The target is an ESAT-6-like protein from Sphaerisporangium.

Target sequence: MSQEQTSAQLPQIVESAKKTEAAHTLIGSIHTQLHGHVAELRAGWGGQSGMAFEAVYNEWSRELSNVLGELQGLAQKLHQVEARYRNTEADQEAVVKRVGGGLLTGNINA

Starting minibinder: EEEEEERRRRRRIRREIRELRELARRLKRESDDESDPELLEILEEFLEDFEELLSFGFGNAEAYAAIIDALAALLESYEERR

Here is the predicted structure of the unmutated complex.
């Protein structure tokens, strides 16, 4: 019962981690492509307007890098939750064995 | 209220991106094959990727708008040179 509910929740946690990692990968790939596009644009786009564009892009790019770091951190947290669910299943099985033995031999606190 | 204002800004920005993509395509087609077709293609690709990032909702709308305004000025200067 409890282990079955934990087993059902584990796929949802794994799926969330996969979606987070996929978002991180996709956004990072687009960010890399944008860096290349900016370099090419600046080669053909000079003067103060080109410099102003690059300054605004660099500021935006720094914000995006922060978002990417947050996505990576989220993915790591989701994997930690996954590990806890797997360990909880193992711990609950060990407790059930210990409680079963204790209940039969005189442990009535449960 | 703030979240609704952000959604309105994002819709406006998406519309502006699409307008600039269309302008870049038009300028590329109507160009007399100057050295600029490659730059216009790069602008079109940048705007496509930028719109994709906007759809994920990352970053604030003003940062997107500032970049879009700079690209609009570039495309308008391109149009004037013709």
């Amino acid at each position: 019962m409890s282990q079955e509910q934990t087993s059902a929740q584990l796929p949802q946690i794994v799926e969330s981690a996969k979606k987070t990692e996929a978002a991180h990968t996709l956004i990072g790939s687009i960010h890399t492509q944008l860096h290349g596009h900016v370099a090419e644009l600046r080669a053909g786009w000079g003067g103060q307007s080109g410099m102003a564009f690059e300054a605004v892009y660099n500021e935006w790019s720094r914000e995006l890098s922060n978002v990417l770091g947050e996505l990576q951190g989220l993915a790591q947290k989701l994997h930690q939750v996954e590990a806890r669910y797997r360990n909880t299943e193992a711990d609950q099985e060990a407790v059930v064995k210990r409680v079963g033995g204790g209940l039969l031999t005189g442990n009535i606190n449960a | 209220e703030e979240e609704e204002e952000e959604r309105r800004r994002r819709r406006r920005i998406r519309r502006e991106i699409r307008e600039l993509r269309e302008l870049a395509r038009r300028l590329k087609r109507e160009s007399d094959d100057e050295s600029d077709p490659e730059l216009l293609e790069i602008l079109e690709e940048f705007l496509e990727d930028f719109e994709e990032l906007l759809s994920f909702g990352f970053g604030n709308a003003e940062a997107y708008a500032a970049i879009i305004d700079a690209l609009a000025a570039l495309l308008e200067s391109y149009e004037e040179r013709r």

Every structure and outcome here is computed, and none rests on a binding measurement.

## Candidate 1: Leu43Glu

Leu43, in the binder's second helix, becomes a charged glutamate. Its original contacts are unknown because the starting design cannot be placed reliably on the target. Against that design, the Leu43Glu variant loses on predicted affinity. It also lacks a dependable placement, so contacts cannot explain the loss.

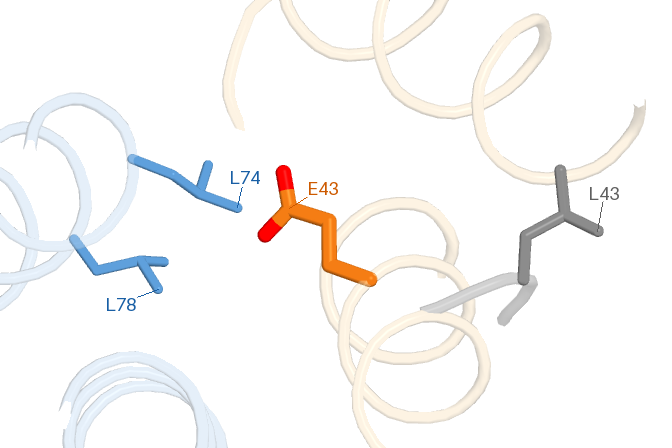
Leu43Glu near target Leu74 and Leu78, with the old binder laid onto the new pose, the old side chain gray, the new one orange and target residues blue. These views use one predicted model apiece and draw its polar contacts as dashes; only those that persist from model to model count as bonds in the text.

## Candidate 2: Ala66Thr and Ala70Val

Two alanines in the binder's third helix, neither with established contacts, receive larger, beta-branched side chains. The short version for this pair: likely no change in predicted binding. The pose remains uncertain, and the starting design stays.

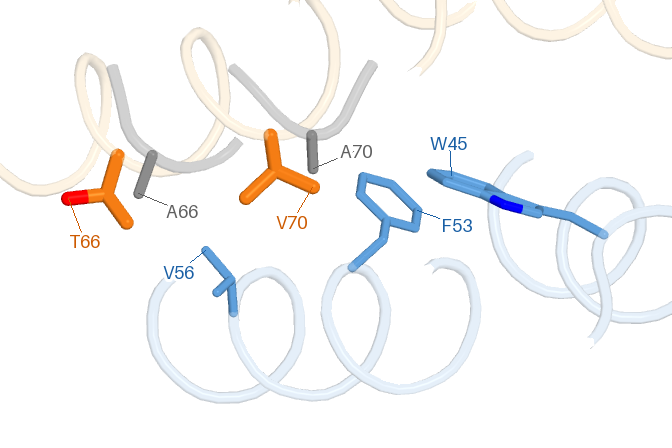
Ala66Thr and Ala70Val with target Trp45, Phe53 and Val56.

## Candidate 3: Ile67Phe

Binder Ile67, also in the third helix and without known partners, becomes a bulky aromatic residue. The binder with Ile67Phe is expected to bind less avidly than the starting design. No trustworthy pose emerges to show why.

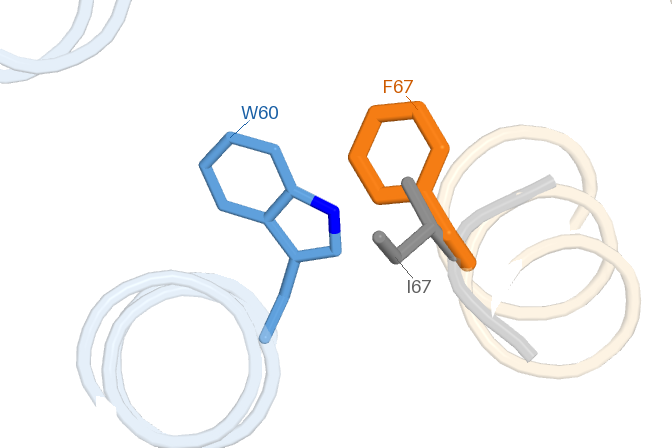
Ile67Phe near target Trp60, with the old binder laid onto the new pose.

## Candidate 4: Ile67Val

The same isoleucine now becomes valine, which keeps the branching but is one carbon smaller. The change seems to help predicted binding greatly, giving a new best design so far. The binder takes a well-defined pose, with Val67 against target Val56 and Trp60. A plausible inference is that this site suits a compact hydrophobic group and that larger ones keep the helices from settling together.

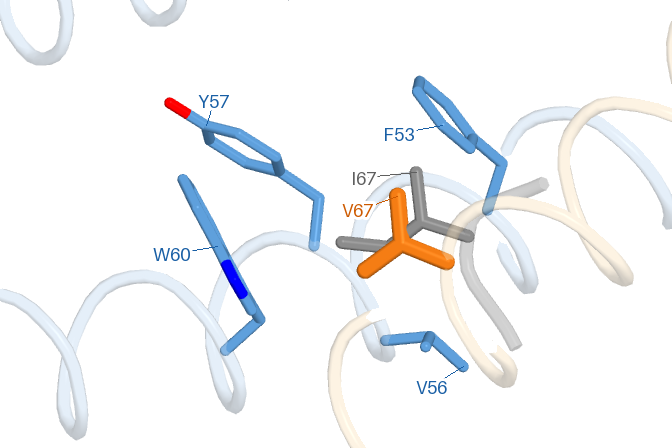
Ile67Val with target Phe53, Val56, Tyr57 and Trp60.

## Candidate 5: Leu39Phe and Phe50Arg

Both replacements fall in the binder's second helix, where Leu39 meets target Gly44 and Trp45, and Phe50 meets target Leu34 and Trp60. Against the best design so far, this variant loses heavily on predicted affinity and can no longer be placed reliably. Burying arginine's charge among hydrophobic residues may be costly, and the ring at 39 may crowd the target, but the effects cannot be separated.

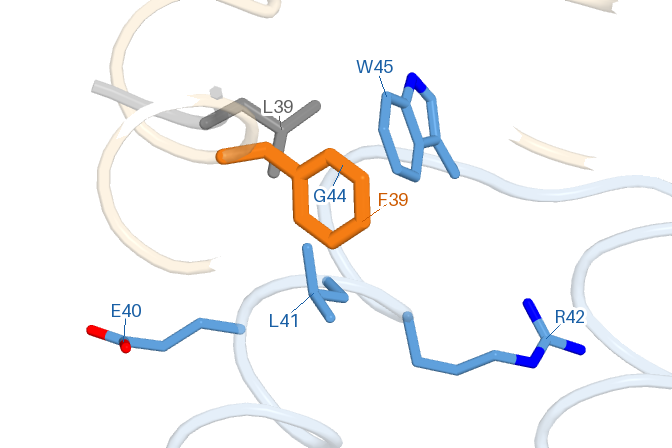
Leu39Phe, laid onto the earlier design's pose, near target Leu41, Gly44 and Trp45.

## Candidate 6: Phe50Tyr

This replacement adds only a hydroxyl to the binder ring that lies against target Leu34 and Trp60. In short, the prediction for Phe50Tyr is worse binding. Tyr50 keeps both partners and gains a hydrogen bond to Trp60. That bond probably fails to repay the cost of removing the hydroxyl from water.

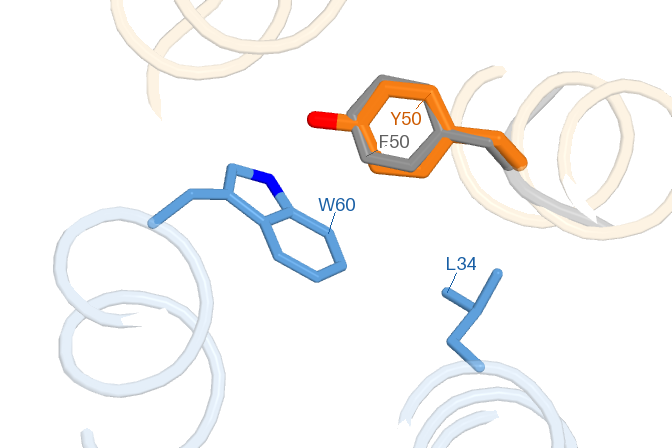
Phe50Tyr with target Leu34 and Trp60.

## Candidate 7: Glu52Phe and Ala66Ile

Binder Glu52 rests against target Ile30, while Ala66 only grazes target Val56. With large hydrophobic residues at both positions, the binder is predicted to bind less avidly than the best design so far. Yet Phe52 reaches target Leu26 as well as Ile30, and Ile66 makes fuller contact with Val56. These added contacts do not explain the loss.

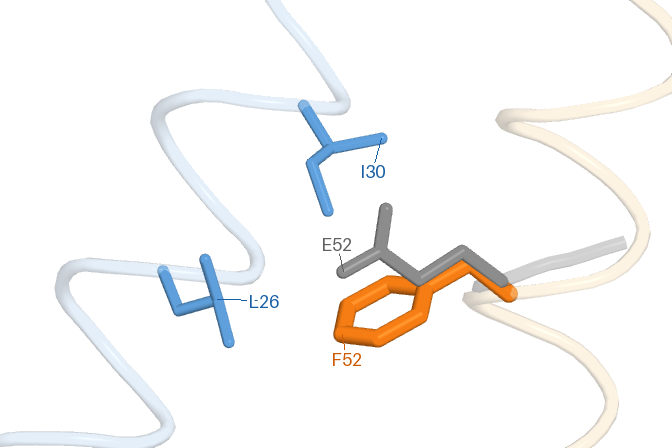
Glu52Phe with target Leu26 and Ile30.

## Candidate 8: Phe58His and Tyr78Ala

Phe58, in a binder loop, contacts target Ile27, Val67 and Leu71, and Tyr78, in the third helix, contacts target Trp45. The double change seems to hurt badly in the prediction, leaving no dependable pose. Histidine brings polarity to a hydrophobic patch and alanine removes an aromatic ring, so either or both could be responsible.

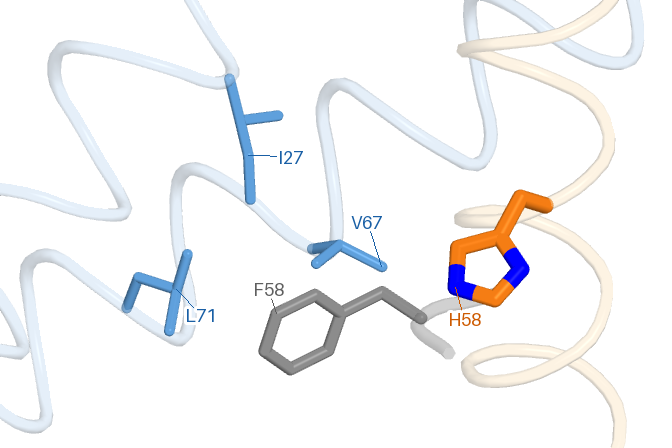
Phe58His, laid onto the earlier design's pose, with target Ile27, Val67 and Leu71.

## Candidate 9: Leu43Ile

Binder Leu43, which now touches target Leu41 and Trp45, becomes its isomer. Against the best design so far, the Leu43Ile variant loses on computed affinity. Ile43 retains Leu41 but misses Trp45. Moving the branch toward the backbone apparently spoils the fit, even though size and hydrophobicity are preserved.

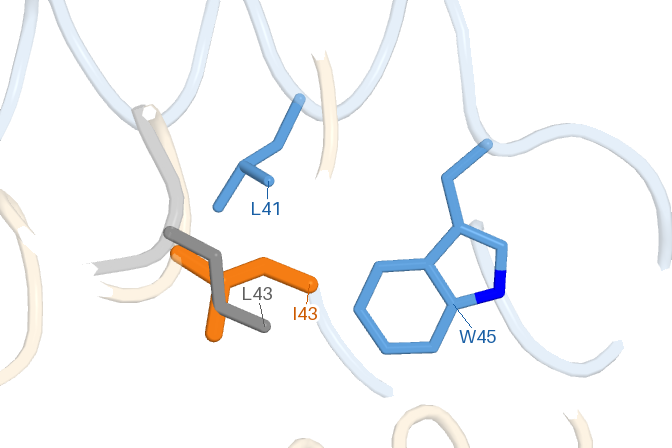
Leu43Ile with target Leu41 and Trp45.

## Candidate 10: Ile42Leu

The opposite exchange is made at binder Ile42, which lies against target His37, Glu40 and Leu41. The short version for Ile42Leu: binding is expected to worsen. Leu42 keeps Glu40 and Leu41 but gives up His37, again suggesting that the position of the branch matters.

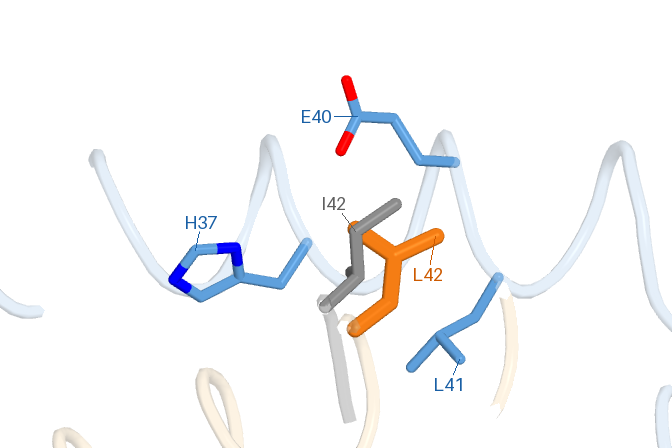
Ile42Leu with target His37, Glu40 and Leu41.

## Candidate 11: Ile42Asn and Val67Met

Binder Ile42, beside target His37, Glu40 and Leu41, turns polar, while binder Val67, beside target Val56 and Trp60, grows longer. Together the changes seem to hurt modelled binding severely, and the pose becomes uncertain. Crowding by methionine would fit the earlier results at 67, but lost hydrophobic contact at 42 could matter as much.

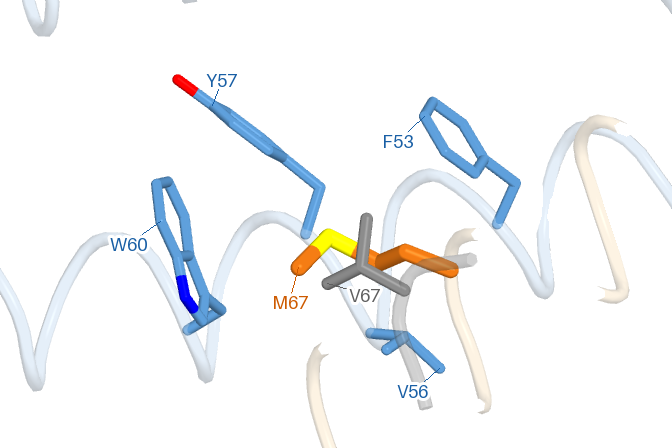
Val67Met with target Phe53, Val56, Tyr57 and Trp60.

## Candidate 12: Phe58Gly

Glycine removes the binder loop's ring from target Ile27, Val67 and Leu71. The binder with Phe58Gly is expected to bind less avidly than the best design so far. Gly58 merely brushes target Val67, and elsewhere binder Leu74 parts from target Phe53. The likely cost is leaving a hydrophobic patch uncovered.

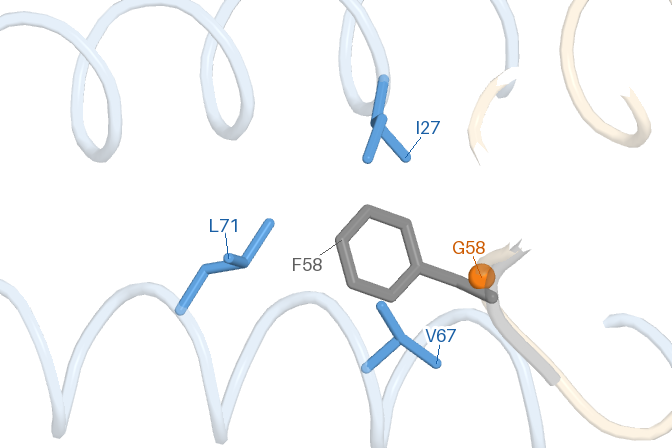
Phe58Gly with target Ile27, Val67 and Leu71.

## Candidate 13: Leu53Ala

Leu53, in the binder's second helix, spans target Ile27, Ile30 and Trp60. Trimming it to alanine seems to hurt predicted binding. Ala53 reaches only Trp60, and contacts shift elsewhere: binder Ala63, Ala66 and Leu71 gain some, while Leu43, Asp49 and Leu74 lose some. Alanine probably leaves a gap for which this rearrangement cannot compensate.

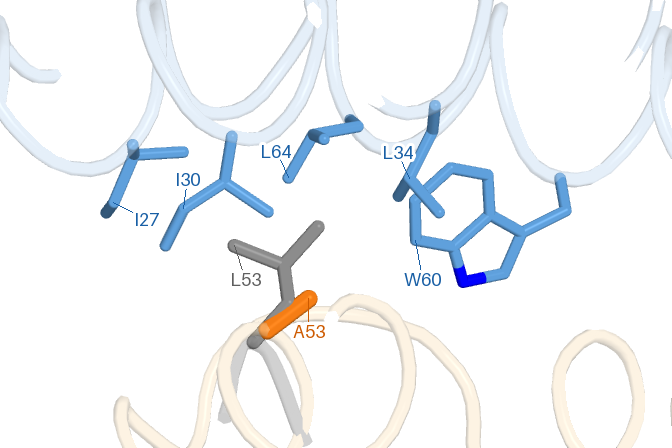
Leu53Ala with target Ile27, Ile30, Leu34, Trp60 and Leu64.

## Candidate 14: Asp49Glu and Ala66Lys

Binder Asp49 touches target Ile30 and Leu34 and hydrogen-bonds to His37, while binder Ala66 just skims target Val56. Against the best design so far, this variant roughly ties on predicted affinity and is not kept. Glu49 reproduces the aspartate's interactions and Lys66 still hardly meets Val56, which may explain the tie.

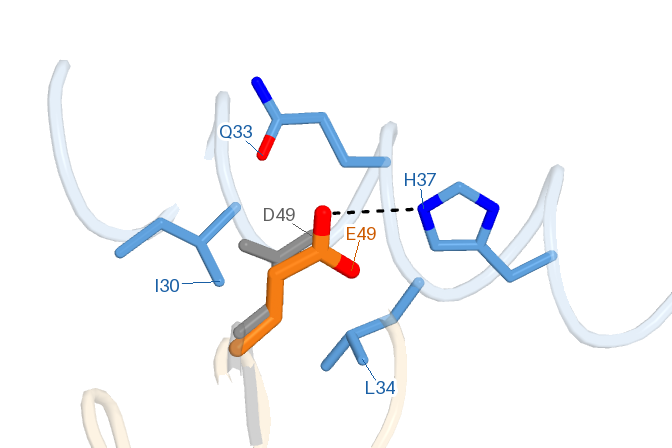
Asp49Glu with target Ile30, Gln33, Leu34 and His37.

## Candidate 15: Ser77Glu

Ser77, late in the binder's third helix, makes only marginal contact with target Ser49. In short, the prediction for Ser77Glu is better binding, and it joins Ile67Val in the best design so far. Glu77 hydrogen-bonds to Ser49, probably because the longer side chain brings an acceptor within reach.

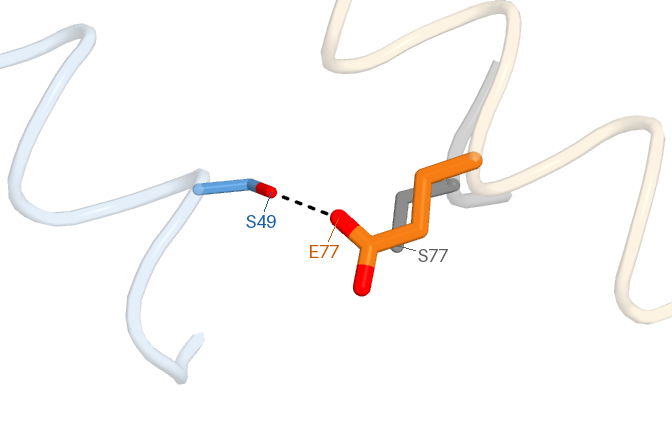
Ser77Glu with target Ser49.

## Candidate 16: Leu53Val and Ala66Arg

In the updated binder, Leu53 touches target Ile27, Ile30, Leu34 and Trp60, and Ala66 still only grazes target Val56. With both replacements, the binder is predicted to bind more avidly than the best design so far, and both are kept.

Val53 contacts target Ile30, Trp60 and Leu64, while Arg66 lies along target Val56 and forms a salt bridge with Glu59. Binder Phe56 also gains target Ala23, and binder Leu74 loses target Phe53. The salt bridge may help, and valine may fill space that alanine leaves empty, but neither replacement is tested alone.

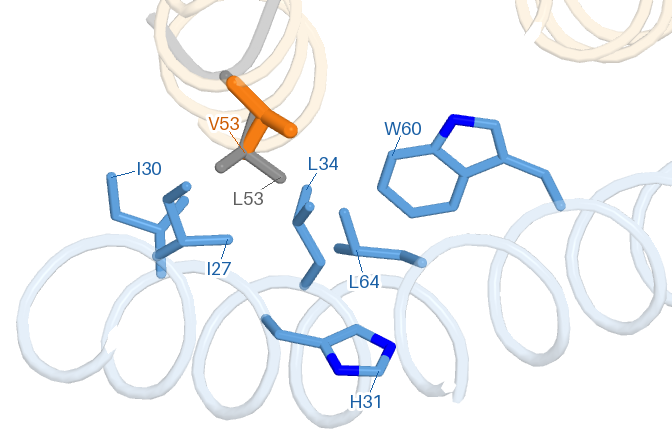
Leu53Val with target Ile27, Ile30, Leu34, Trp60 and Leu64.

## The resulting design

The best design overall carries Leu53Val, Ala66Arg, Ile67Val and Ser77Glu. It has a confidently modelled interface and is predicted to bind far better than the start.

Final sequence: EEEEEERRRRRRIRREIRELRELARRLKRESDDESDPELLEILEEFLEDFEEVLSFGFGNAEAYARVIDALAALLEEYEERR

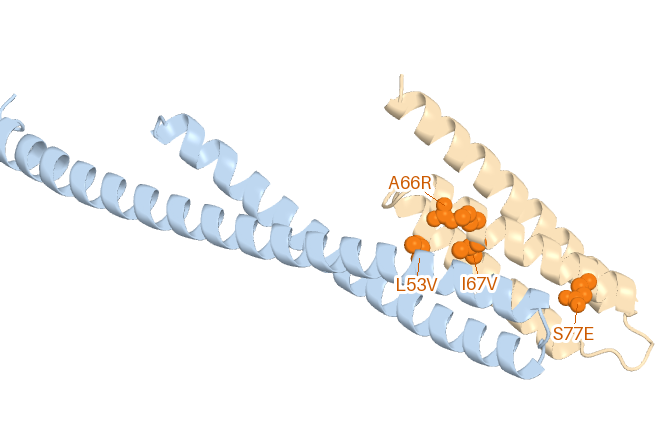
The whole final complex, with the target pale blue, the binder pale orange and side chains that differ from the start as orange spheres.

## What this target wants from a binder

The predictions favor a closely fitted hydrophobic face built from two helices and a loop. Binder Leu39, Leu43, Leu74 and Tyr78 gather around target Trp45, and binder Phe46, Ala70 and Leu71 meet target Phe53. Binder Phe50, Val53, Tyr64 and Val67 surround target Trp60, while binder Phe56 and Phe58 cover the patch around target Ile27.

The strongest predicted preference is for compact valine at binder position 67. Single replacements also support isoleucine at 42, leucine at 43, phenylalanine at 50 and 58, and more bulk than alanine at 53. The favored polar residues have partners within reach: binder Asp49 with target His37, Glu77 with target Ser49 and, in combination with Val53, Arg66 with target Glu59.

The predictions argue against enlarging binder position 67, adding polarity at 50, moving the branch at 42 or 43, and stripping down 53 or 58. They favor a side chain whose shape and polarity match its site over one that simply adds contacts.